Q: The target is the type III secretion system negative regulator GrlR from Paracoccaceae, possibly a single domain of it: MPQLADGTYVVSFESSLGAFGGGTVMIKGYRISGGDIGYLYEGQLEESGDDLVGHVKVTQHDKTMESVFGDIEQFDIDLKGRVIDDRGIFKGAVAGFPMFQLTVRLDLHEKVGGAAVI

The starting nanobody is: EVQLLESGGGEVQPGGSLRLSCAASGFKFSSHFMSWYRQAPGKQREWVSVIKEGGTTQYAESVKGRFTISRDNAKNTLYLQMSSLRAEDTAVYYCAKHGEEGSPFNAYWGQGTLVTVKP

A: Every effect on binding described here comes from computational scoring of modelled structures, with nothing measured by experiment.

Q: Numbering each chain sequentially, what does F33Y do in the binder's CDR1?

A: It scores level with the starting design, which stays the running best. Phe33 rests against target Leu17 and Gly18, and tyrosine does the same, its hydroxyl adding no contact.

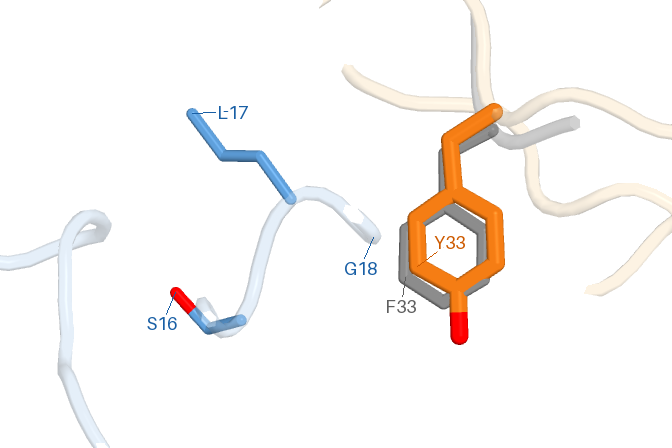
F33Y beside target Leu17 and Gly18, with the old side chain gray, the new one orange and target residues blue. Each close-up shows one of several predicted models, with close polar atoms joined by dashes; the text follows the consensus of the predictions, so the two can differ.

Q: What about S35Y in the framework?

A: It is predicted to weaken binding. Ser35 only grazes target Leu17, and the tyrosine version cannot be placed reliably. There may be too little room for a ring.

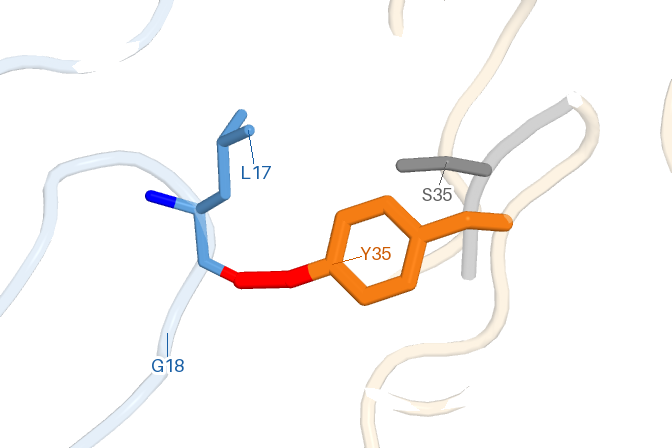
S35Y near target Leu17 and Gly18.

Q: How does H98L in CDR3 fare?

A: It scores below the running best. His98 lies against target Leu17 and Val68. Leucine might seem suited to these nonpolar neighbors, but its placement is uncertain, so the contacts leave the drop unexplained.

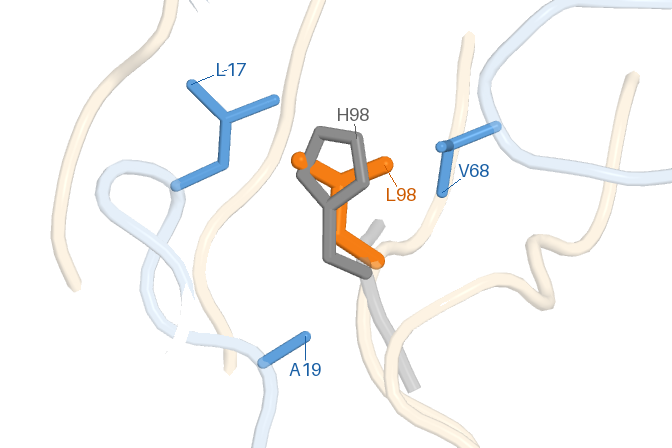
H98L with target Leu17, Ala19 and Val68.

Q: And Q58L in CDR2?

A: The prediction is weaker binding. Gln58 touches target Met99, while the leucine candidate has no dependable bound model. A neighboring methionine is apparently not reason enough to remove a polar group.

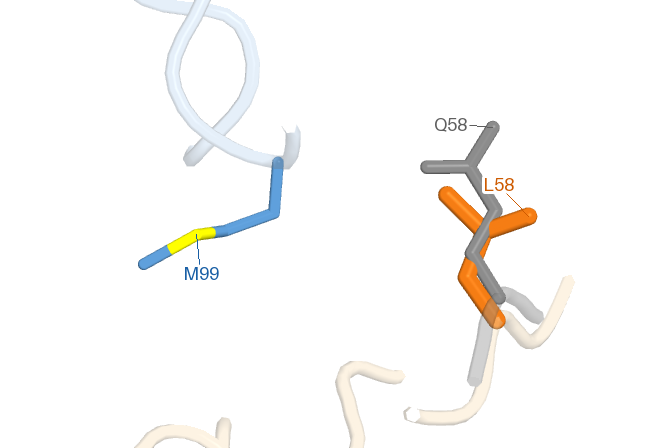
Q58L next to target Met99.

Q: What happens with F33Y+H98L?

A: The pair scores below the running best. The original rings meet target Leu17, Gly18 and Val68, and the new contacts are unresolved. The single mutations point to H98L as the likely cause.

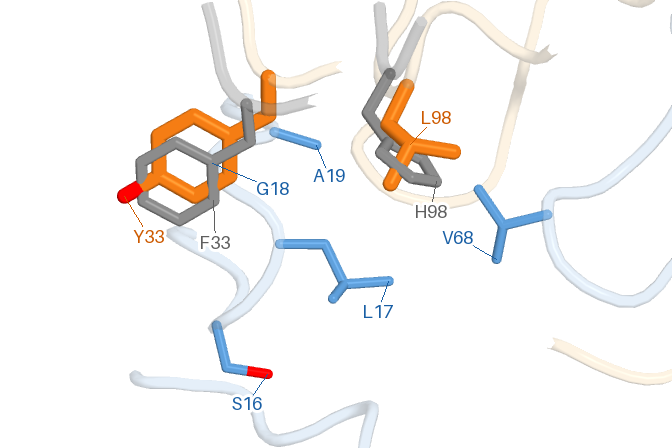
F33Y+H98L with target Leu17, Gly18, Ala19 and Val68.

Q: What does F33L do?

A: It is predicted to weaken binding. Whether leucine still reaches target Leu17 and Gly18 is unclear. Since tyrosine is tolerated, this patch may prefer a flat aromatic face to a branched side chain.

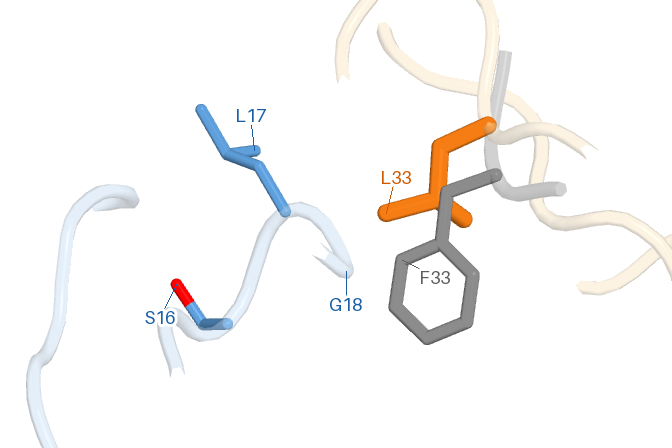
F33L beside target Ser16, Leu17 and Gly18.

Q: How about V50P+F105L, in CDR2 and CDR3?

A: This candidate scores below the running best, and its binding geometry is uncertain. Val50 only brushes target Met99, whereas Phe105 sits in a pocket of target Tyr39, Val58, Phe75, Ile77, Phe100 and Leu102. Leucine may underfill the pocket, or proline may distort the binder's backbone; the effects cannot be separated.

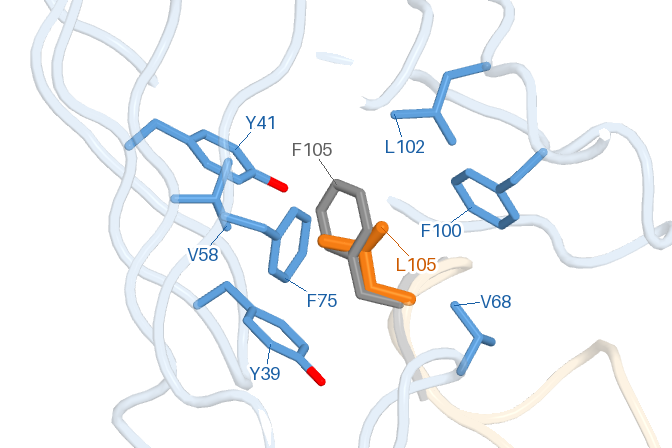
F105L among target Tyr39, Val58, Phe75, Phe100 and Leu102.

Q: And F33L+N106R?

A: Binding is predicted to weaken. Phe33 meets target Leu17 and Gly18, while Asn106 in CDR3 hydrogen-bonds to target Tyr39 and touches Met65. Neither replacement is placed with confidence. F33L is already unfavorable alone, so arginine's own effect is unknown.

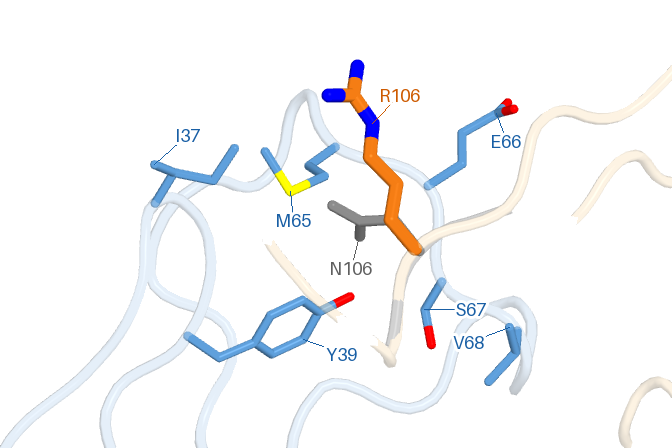
N106R near target Tyr39, Met65 and Glu66.

Q: What does N106H do?

A: It scores above the starting design and becomes the running best. His106 gives up asparagine's hydrogen bond and packing with target Tyr39, keeps Met65 and reaches Glu66. Binder Phe105 also gains contact with target Tyr41. The ring's fit against this target loop may outweigh the lost bond.

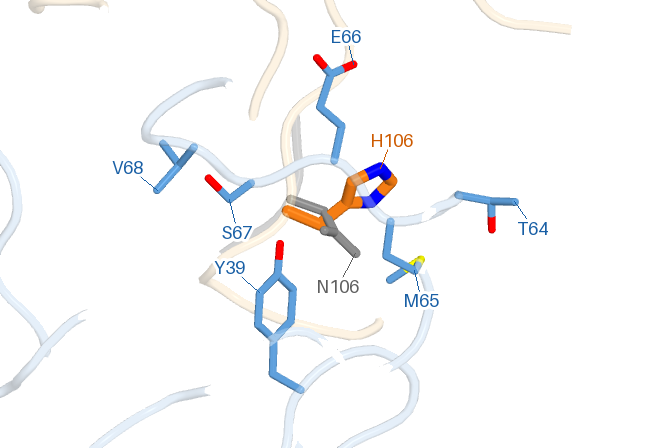
N106H with target Tyr39, Met65 and Glu66.

Q: With His106 in place, how does F33Y fare?

A: Predicted binding is again essentially unchanged, so Phe33 stays. Either ring covers target Leu17 and Gly18, suggesting that the hydroxyl has little to offer here.

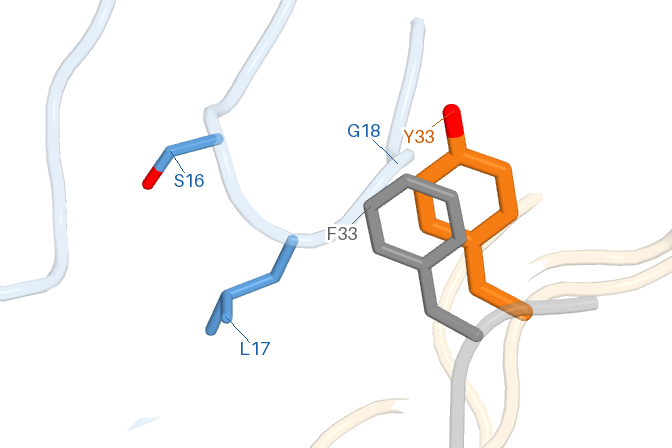
F33Y alongside target Ser16, Leu17 and Gly18.

Q: What about F105G?

A: It scores far below the running best. Phe105 fills the hydrophobic pocket while its backbone hydrogen-bonds to target Tyr39 and Val68. The glycine model is unreliable, but removing the side chain presumably empties the pocket and loosens CDR3.

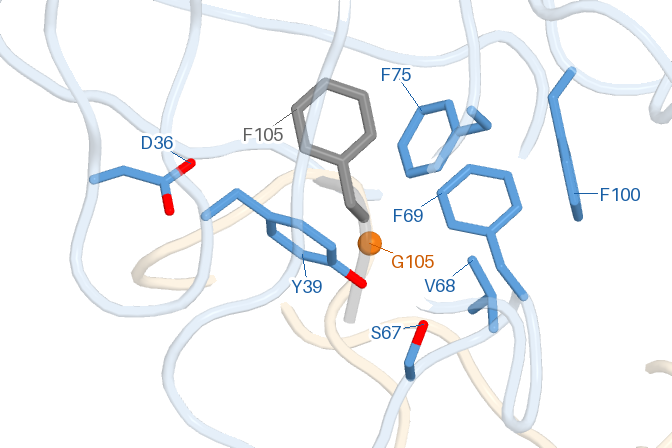
F105G with target Tyr39, Val68, Phe75 and Phe100.

Q: And G99P in CDR3?

A: It is predicted to strengthen binding greatly and joins N106H in the running best. Gly99 hardly reaches target Ala19, whereas Pro99 packs against it and makes a backbone hydrogen bond with target Phe20. Binder Glu101 also gains a backbone bond to Phe20. Proline restricts the chain, so it may hold CDR3 in a shape that pairs with this target strand.

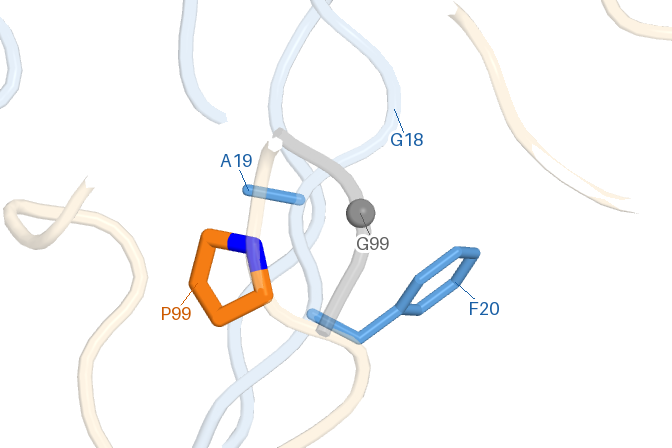
G99P beside target Gly18, Ala19 and Phe20.

Q: What comes of H98I+H106M?

A: The pair scores far below the running best. Ile98 retains the contacts His98 now makes with target Leu17 and Ala19, while Met106 keeps target Met65 but loses Glu66. Binder Tyr37 gains a hydrogen bond to the backbone of target Val68, yet Pro99 loses both its Ala19 packing and its Phe20 bond. Disturbed strand pairing may be the cost, though neither mutation can be singled out.

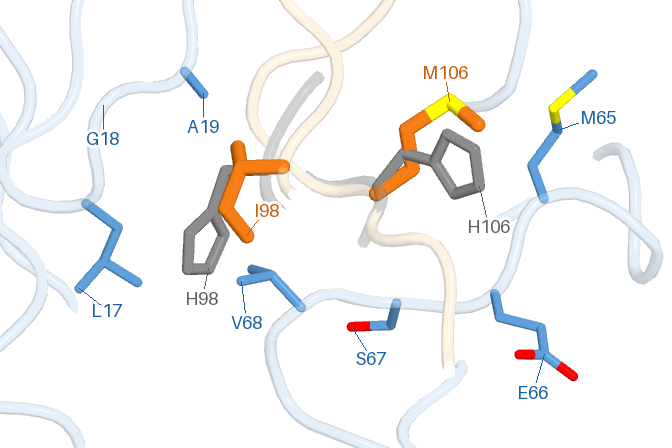
H98I+H106M with target Leu17, Ala19, Met65 and Glu66.

Q: How does F33Q+S103V do?

A: Much weaker binding is predicted, with no trustworthy picture of the new contacts. Glutamine removes the ring facing target Leu17 and Gly18. Ser103 in CDR3 touches target Tyr39 and hydrogen-bonds to Asp36, and valine lacks a hydroxyl for that bond. Either loss could matter.

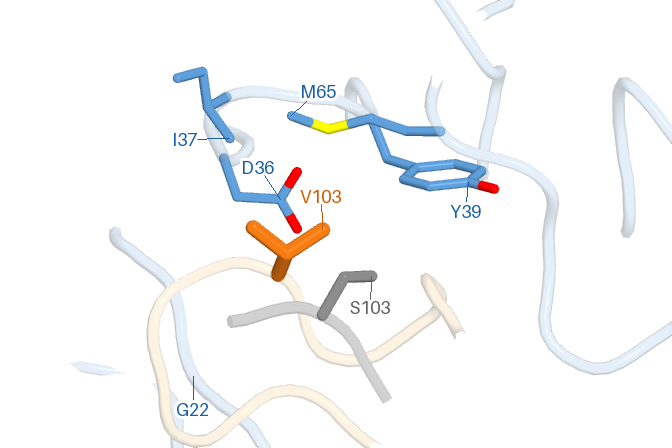
S103V near target Asp36, Ile37 and Tyr39.

Q: What about V50M+S103T?

A: This candidate scores above the running best, and both mutations are carried forward. Thr103 preserves serine's hydrogen bond to target Asp36 and contact with Tyr39, and adds packing against Asp36. Val50, which by now rests on target Leu17, becomes a methionine that only skims Ser16. Binder Phe105 also gains target Phe13. Threonine's extra methyl beside the hydroxyl is a plausible benefit, but neither mutation is tested alone.

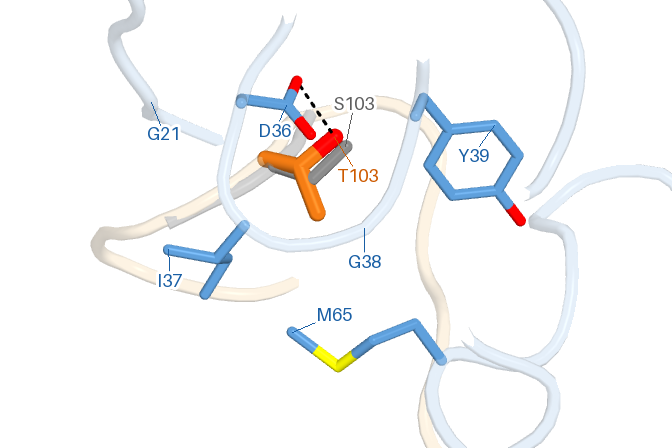
S103T with target Asp36, Ile37 and Tyr39.

Q: What does G102T do in CDR3?

A: It is predicted to weaken binding sharply. Thr102 keeps glycine's backbone hydrogen bond with target Gly22 and adds contact with Ile37, while binder His106 loses target Glu66. These changes hardly explain so large a drop; the loop may need a backbone shape that glycine adopts more easily.

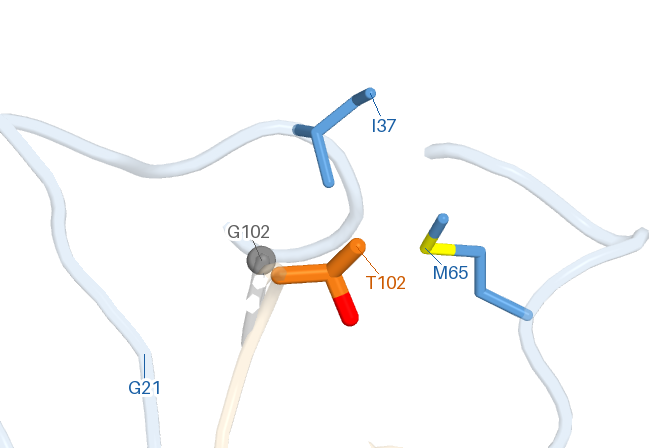
G102T beside target Gly21, Ile37 and Met65.

Q: And F105W?

A: It scores far below the running best. Trp105 touches the same pocket residues as phenylalanine, keeps the backbone bond with target Val68 and adds hydrogen bonds to Asp36 and Tyr41. However, its backbone bond to target Tyr39 disappears, and binder Pro104 loses target Leu102. The larger ring may push the loop out of its seat despite the new bonds.

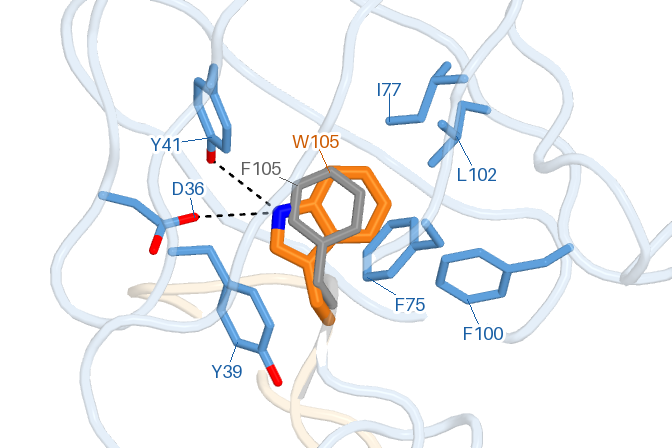
F105W among target Asp36, Tyr39, Tyr41, Phe75 and Leu102.

Q: Which design is best overall?

A: The one carrying V50M+G99P+S103T+N106H, which scores far above the start and has a confidently modelled interface: EVQLLESGGGEVQPGGSLRLSCAASGFKFSSHFMSWYRQAPGKQREWVSMIKEGGTTQYAESVKGRFTISRDNAKNTLYLQMSSLRAEDTAVYYCAKHPEEGTPFHAYWGQGTLVTVKP

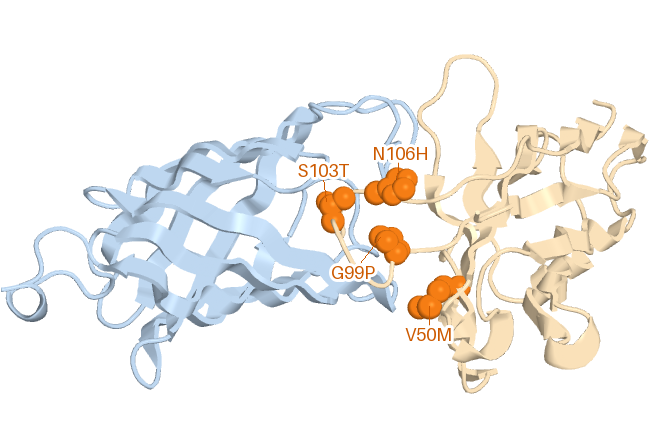
The final complex, with the target pale blue, the binder pale orange and side chains that differ from the start as orange spheres.

Q: What does this target want from a binder?

A: The predictions favor a CDR3 that fills the target's hydrophobic pocket and pairs with its backbone. Binder Phe105 suits the pocket, with Pro104 alongside on target Phe13 and Leu102. Binder Pro99, Glu101 and Gly102 bond to the target strand at Phe20 and Gly22, apparently helped by rigidity at 99 and the absence of a side chain at 102.

Around that core, they favor an aromatic ring at binder position 33 and histidine at 98, both against target Leu17. They also favor histidine at 106, which lines the target's Met65 to Val68 loop together with binder Ala107 and Trp109. A small hydroxyl-bearing residue at 103 suits target Asp36, though threonine's advantage is seen only together with Met50.

They disfavor glycine or tryptophan at 105, threonine at 102, tyrosine at 35, and leucine at 33, 58 or 98. Extra contacts appear to be worth little here when they disturb how CDR3 sits on the target.